# A helical minibinder against a Thauera phosphate-binding protein

The starting design is an 82-residue minibinder that lays two helices against its target, the phosphate ABC transporter substrate-binding protein from Thauera. All structures and outcomes here are computed predictions, with no measurements behind them.

Target sequence: MRIHTLVAALLVLLLPTHDVAAEELVLIVNRDSGISALSREQASHLFLGRVKMLPSGARANVVEVEPLRASFYRRLLGRDIAEINAYWARLQFSGRTQPPLRVADSAAAISRVAQDPDAIAFVDLVPDDPRARVVLRLGP

Starting binder sequence: SLEEDIEFDRDALEFLQEMYAIVKKNFKQLKKDFKAAKKAGKASAADEAEFEALKGLYEQLLKELGKLMKKIKARLEEYKNQ

Predicted complex (target, then binder):
């Protein structure tokens, strides 16, 4: 068995990232979703998979921006990314829920939100796209 | 909420405990297998170098898992004192 490949992969999963803090993170939804604002509690429930539905009643398509994940969860929940990774690994292992979709950057997240009325994401800039609406701001 | 924080920490801790046990067991087996190969004269210099690299990775992984588990256990205990 390729034991050292497995060990290296586990180590990467659990090591904290050395992140450069973005100025501000914003949560965005589609303008046609009917959602104008979210509380931090509503956001935490959605991004931790505790609630499946947006306040609109639609099933949420939750999107993470990979390089912003550590900063997002620290600002939203005060938790290290290793703790978040362990939480999701446990839920997936037990078959209880699926983790959010991950995209490579804010531009990809904005594009997905603009095209999907049921999407929610976080990004490091206020979108230019009129189809994306900011519903929560998370300062540094 | 406090109850949600406890549930989060318990879920994370369960995963980490499982991973710690698996990694520890595999590390024990790796050490045993290498000692047997070395005793039988079947461990090349390259095999020894690979073992030392893997030993370092295992030790670091167990250390990081242990640190995180300790942090979570301490937090779960703190909730009881609130």

On the binder's first helix, F8 sits among target L48, R79, E83, I84 and Y87, while F15 rests against target A86, A89 and R90. Acidic binder residues nearby form salt bridges with target arginines. The second helix follows the target's hydrophobic N-terminal stretch, including V7, L10, L11 and L14, then pairs its own K71 and R75 with target D80 and E83.

## F8H

Would F8H be expected to hurt the binder's grip on the target? Yes, predicted binding is far weaker than for the starting design.

Binder F8 lies against a partly hydrophobic patch that includes target L48, I84 and Y87. With histidine there, the binder cannot be placed reliably. The smaller, more polar ring probably suits this patch poorly, and the starting design remains the running best.

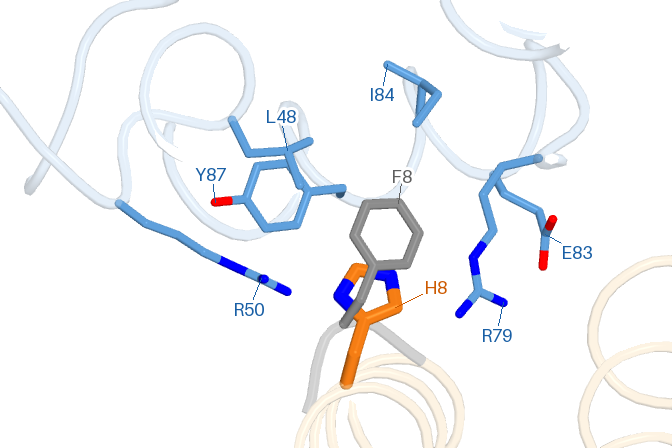
F8H beside target L48, R50, R79, E83, I84 and Y87, with the old side chain gray, the new one orange and target residues blue. These views use one predicted model apiece and draw its polar contacts as dashes; the text follows the consensus of the predictions, so the two can differ.

## L61A

Is the L61A mutant predicted to bind more tightly than the running best? Yes, it is, and L61A is carried forward.

On the second helix, binder L61 presses against target V7, L10 and L11, whereas alanine only grazes V7, L11 and L14. Meanwhile, binder F15 gains target L10, and binder L57 gains target V7 and A8. Removing bulk may let the target helix settle against these other side chains.

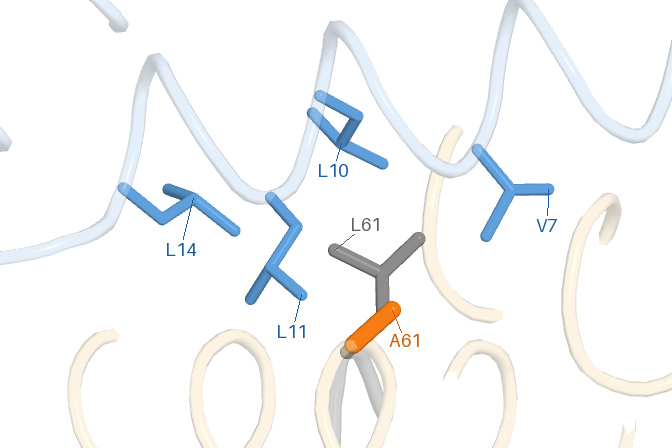
L61A with target V7, L10, L11 and L14.

## D9E and D11Y

Would swapping the running best for the D9E and D11Y mutant improve the design? No, it is a predicted setback.

Binder E9, like aspartate, bridges to target R79 while lying near the like-charged E83. Binder D11 touches target R90, and tyrosine adds contact with Y87 and L91 and a hydrogen bond to R96. These extra contacts do not explain the decline, and neither mutation is kept.

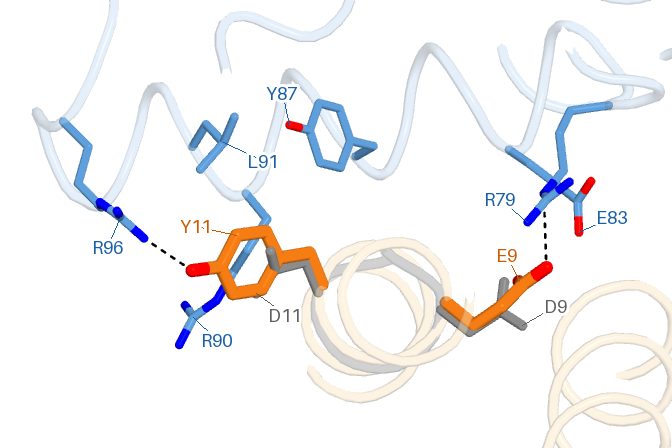
D9E and D11Y with target R79, E83, Y87, R90, L91 and R96.

## N26L and K39A

Is predicted binding lower or higher after N26L and K39A? It is essentially the same, so the running best stands.

Binder position 26 touches target I3 as either asparagine or leucine, and position 39 has no lasting target contact in either form. Leucine might suit I3, but any benefit could be offset elsewhere: binder E7 loses a salt bridge to target R50, and binder L65 loses target L10.

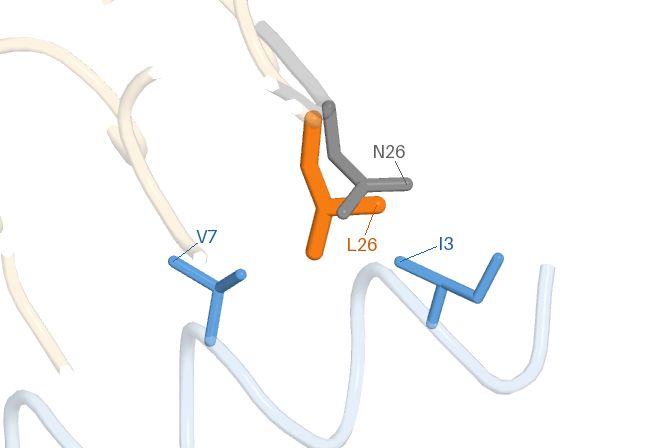
N26L with target I3 and V7.

## A61V and E64A

Would A61V with E64A loosen the binder's hold? No, binding is expected to hold steady, and the running best is unchanged.

Valine turns the light touch of binder A61 into fuller contact with target V7, L10 and L11. Binder E64 lies along target L11, L14 and L15, but alanine reaches only L14. Binder K71 also gains a salt bridge to target E83, while binder L65 loses target L10. The gains and losses may cancel.

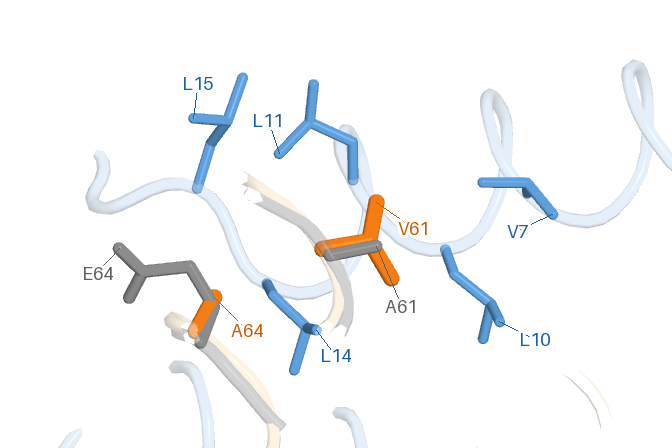
A61V and E64A with target V7, L10, L11, L14 and L15.

## D9N and Y58L

Does the D9N and Y58L mutant bind more tightly than the running best? No, its predicted binding is far weaker, and it is dropped.

Binder D9 forms a salt bridge with target R79, while binder Y58 hydrogen-bonds to target H4 and leans on H4 and V7. The mutant has no dependable modelled placement. Losing the charge, the hydroxyl-bearing ring or both could be responsible.

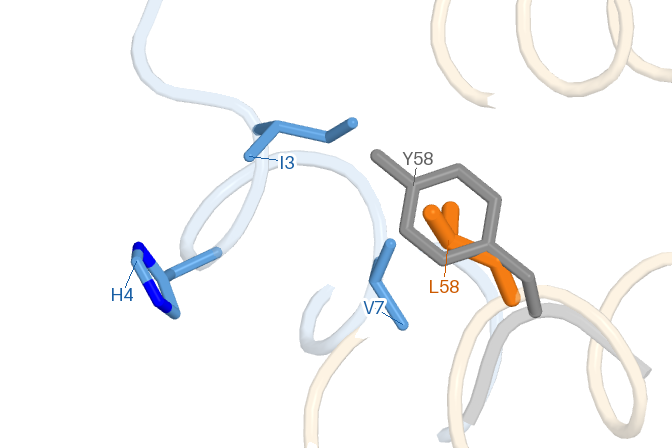
Y58L with target I3, H4 and V7.

## D9E and E64V

Would adopting D9E and E64V improve on the running best? No, the prediction is a large setback.

Binder D9 pairs with target R79, and binder E64 spans target L11, L14 and L15. No trustworthy arrangement emerges for the mutant, so its contacts cannot be compared. Glutamate preserves the charge at position 9, and valine is a poorer helix former than glutamate, but neither mutation can be singled out.

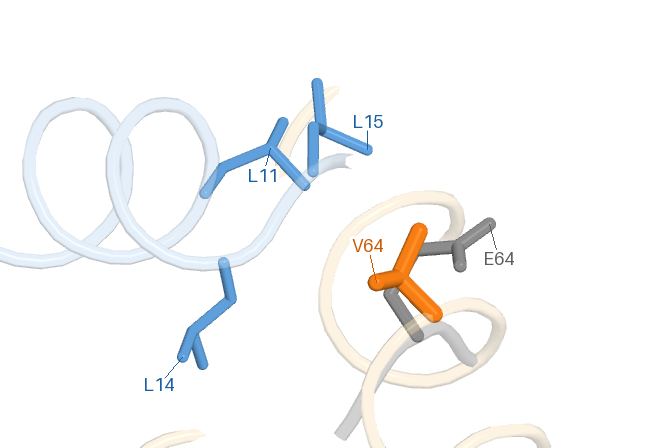
E64V with target L11, L14 and L15.

## N26Q and Y58V

Is computed binding lower or higher after N26Q and Y58V? It is higher, and both mutations join L61A in the running best.

Binder Q26 keeps the contact with target I3. Binder V58 gives up tyrosine's hydrogen bond to target H4 and only brushes I3 and V7. Binder F15, V23 and F27 gain target L13, L6 and I3, respectively, although binder L57 and E64 lose some contact. The pair may let the target's N-terminal helix lean toward the binder's first helix.

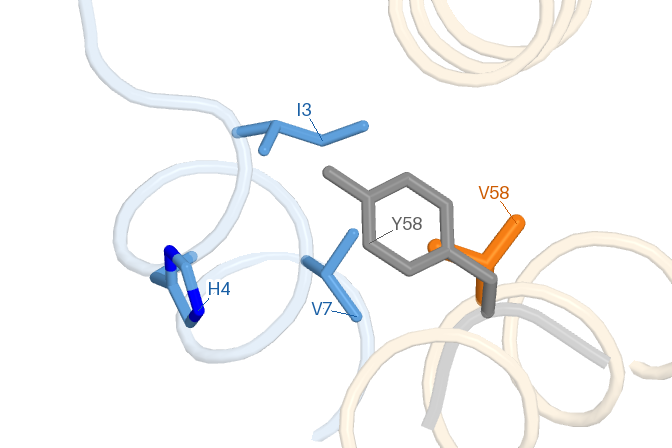
Y58V with target I3, H4 and V7.

## A12L and E14D

Would A12L with E14D hurt the binder's grip? No, it is predicted to improve it, and both mutations are carried forward.

Binder A12 touches only target A86, while leucine also reaches E83. Shortening binder E14 removes its salt bridge to target R90, but binder D11 forms one instead, and binder M19 gains target F93. Fuller packing with R90 still paired is a plausible explanation, though neither mutation is tested alone.

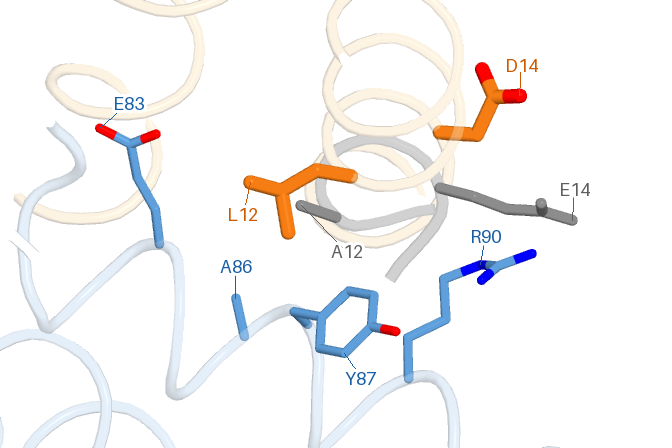
A12L and E14D with target E83, A86, Y87 and R90.

## L65H and L68S

Does the L65H and L68S mutant hold the target more tightly than the running best? No, modelled binding is far weaker.

Binder L65 contacts target L10 and L14, but histidine retains only L14. Serine gives up binder L68's contact with target A82. The binder shifts, its Q26 and F27 leaving target I3 and its L54 leaving target H4. Making this hydrophobic face more polar appears to unsettle distant contacts too.

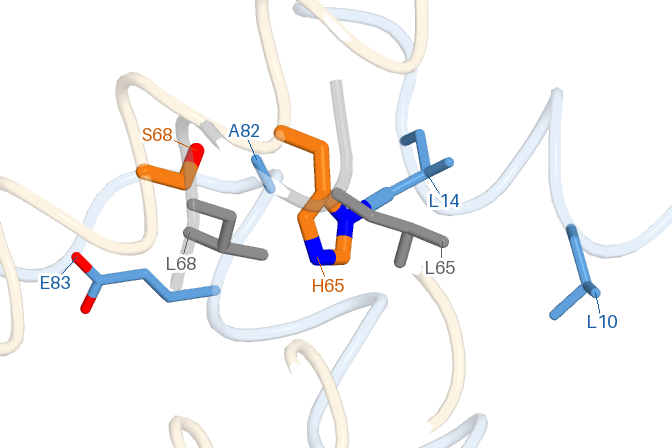
L65H and L68S with target L10, L14, A82 and E83.

## F8E and V58W

Would trading the running best for the F8E and V58W mutant be an improvement? No, it is a major predicted setback.

Binder F8 contacts target L48, R79 and Y87. Glutamate leaves them for a salt bridge with target R50, while binder E4 loses its links to target H45 and R50. Binder W58 meets target V7 more fully than valine does. Vacating the hydrophobic patch is a likely cost, though tryptophan's bulk may contribute.

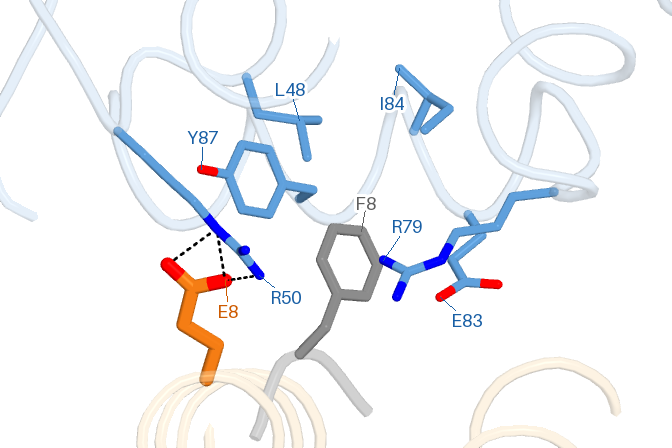
F8E with target L48, R50, R79, E83, I84 and Y87.

## F8I and L54T

Does predicted binding fall or rise after F8I and L54T? It stays about level, and neither mutation is kept.

Binder I8 retains target R79 and Y87 but not L48. Binder L54 touches target I3 and H4, whereas threonine keeps H4 and hydrogen-bonds to it. Set beside histidine and glutamate, isoleucine suggests that hydrophobicity matters more than a ring at position 8.

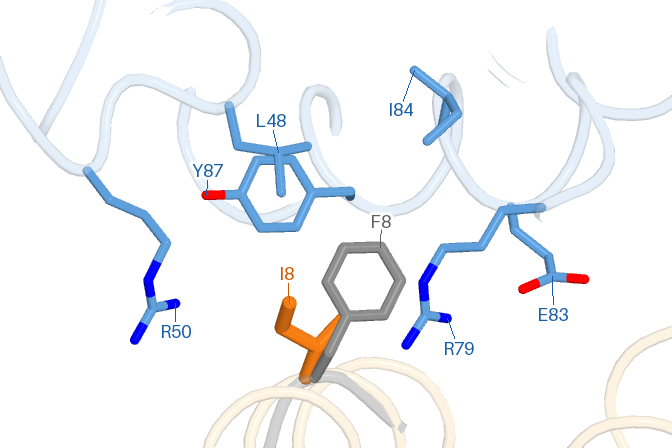
F8I with target L48, R50, R79, E83, I84 and Y87.

## L12M and Q60M

Would L12M with Q60M weaken the binder's hold? Yes, binding is expected to weaken, so the running best stands.

Each methionine keeps its predecessor's partners: target E83 and A86 for binder position 12, and target L11 for position 60. Binder L68 loses target A82, but otherwise the contacts offer little explanation.

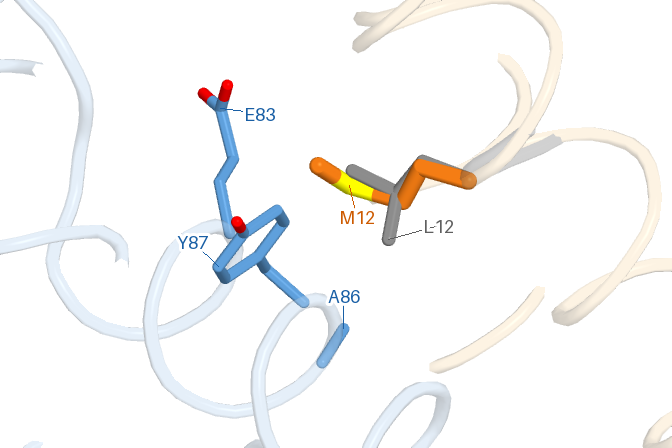
L12M with target E83, A86 and Y87.

## E4Y and Q60S

Does the E4Y and Q60S mutant bind more tightly than the running best? No, predicted binding is essentially unchanged, and the pair is left behind.

Binder E4 hydrogen-bonds to target H45 and bridges to R50, but sits near the like-charged E41. Tyrosine instead rests against H45 and R50, perhaps balancing lost polar bonds with packing and less repulsion. At binder position 60, serine keeps only a trace of glutamine's contact with target L11.

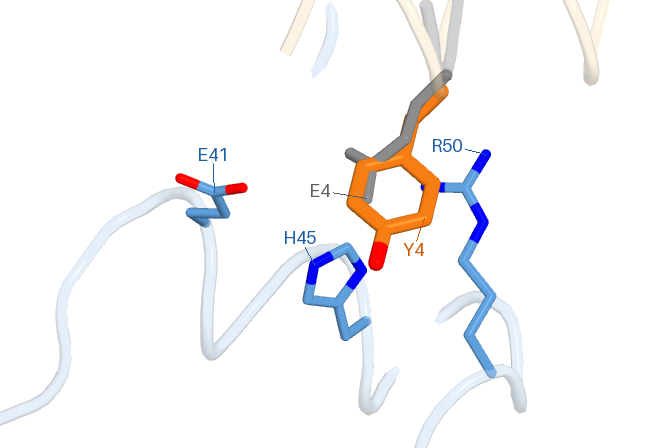
E4Y with target E41, H45 and R50.

## D5W and Q60W

Would switching to the D5W and Q60W mutant improve on the running best? No, it is a computed step backward.

Tryptophan replaces binder D5's salt bridge to target R79 with packing against L77 and R79. Binder W60 extends beyond target L11 to L14 and L15. However, binder E4, F8 and F15 lose their links to target R50, R79 and F93, respectively. These first-helix losses may outweigh the added packing.

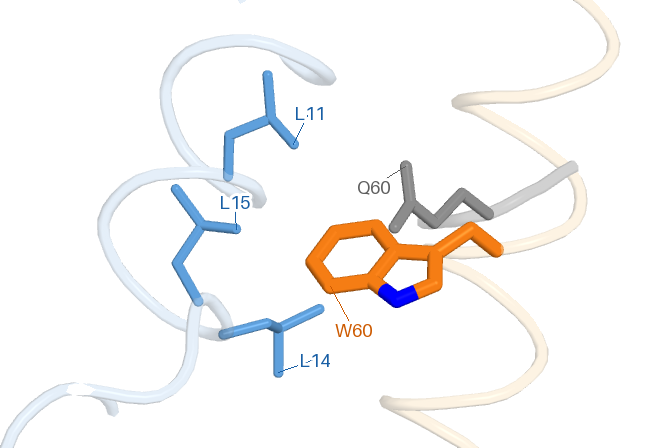
Q60W with target L11, L14 and L15.

## F15A and Y79W

Is modelled binding lower or higher after F15A and Y79W? It is far lower than for the running best.

Binder F15 covers target A89, R90 and F93, while alanine reaches only R90. Binder M19 also loses target L10 and F93. Binder position 79 merely skims target R79 with either side chain, so the missing phenyl ring is the likelier cause, though it is not isolated.

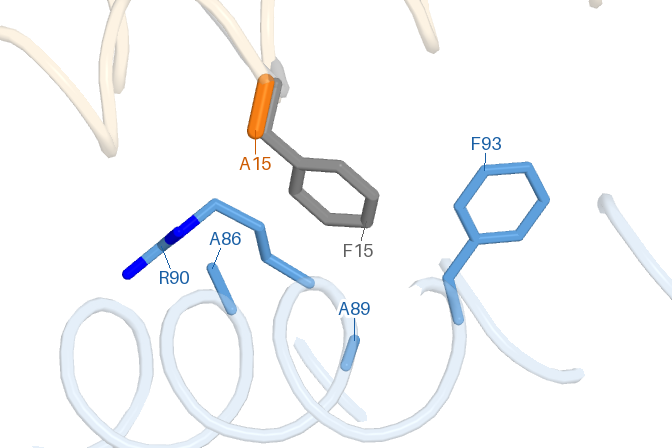
F15A with target A86, A89, R90 and F93.

## D11Y and E64Y

Would D11Y with E64Y hurt the running best's grip? Yes, predicted binding weakens greatly.

Binder Y11 touches target Y87 and R90 and makes a backbone hydrogen bond with R90, but loses aspartate's salt bridge. Binder position 64 moves from target L14 and L15 to L13 and A82, and binder Q60 loses target L11. Both lost charge pairing and rearranged packing may contribute.

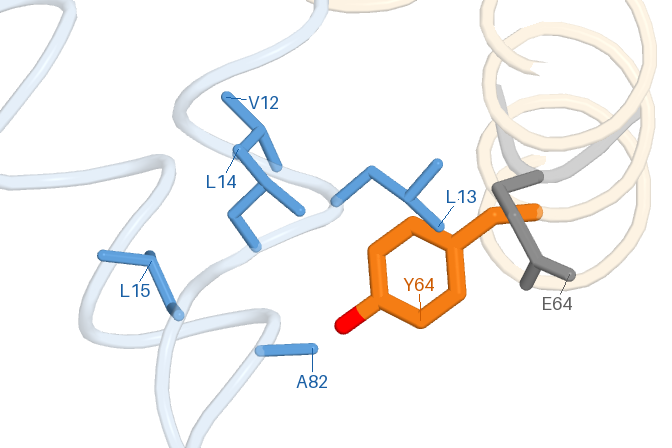
E64Y with target V12, L13, L14, L15 and A82.

## The final design

The overall best carries A12L, E14D, N26Q, Y58V and L61A. It is predicted to bind far better than the starting design, with a confidently modelled interface.

Final binder sequence: SLEEDIEFDRDLLDFLQEMYAIVKKQFKQLKKDFKAAKKAGKASAADEAEFEALKGLVEQALKELGKLMKKIKARLEEYKNQ

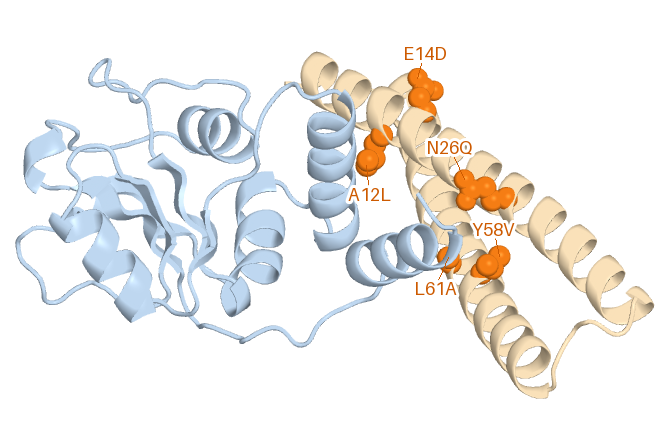
The whole final complex, with the target pale blue, the binder pale orange and side chains that differ from the start as orange spheres.

## What this target wants from a binder

On the binder's first helix, the predictions favor a hydrophobic side chain at position 8 against target Y87, leucine at 12 against target E83 and A86, and phenylalanine at 15 against target A89, R90 and F93. They also favor keeping the surrounding acids, with binder D5 and D9 paired to target R79 and binder D11 to target R90.

Along the target's N-terminal helix, the favored binder has a small side chain at 61, valine at 58 together with glutamine at 26, and leucine at 65. Binder L68 continues this hydrophobic face toward target A82, and binder K71 and R75 meet the acidic patch at target D80 and E83. Binder positions 4 and 54 appear more tolerant.

The predictions disfavor mutants with polar replacements at binder positions 8, 65 and 68, alanine at 15, or substitutions for D9 or D11. Adding large aromatic side chains brings no predicted gain, even where it adds contacts. Only F8H and L61A are tested alone, so the other preferences are inferred from paired mutations and modelled contacts.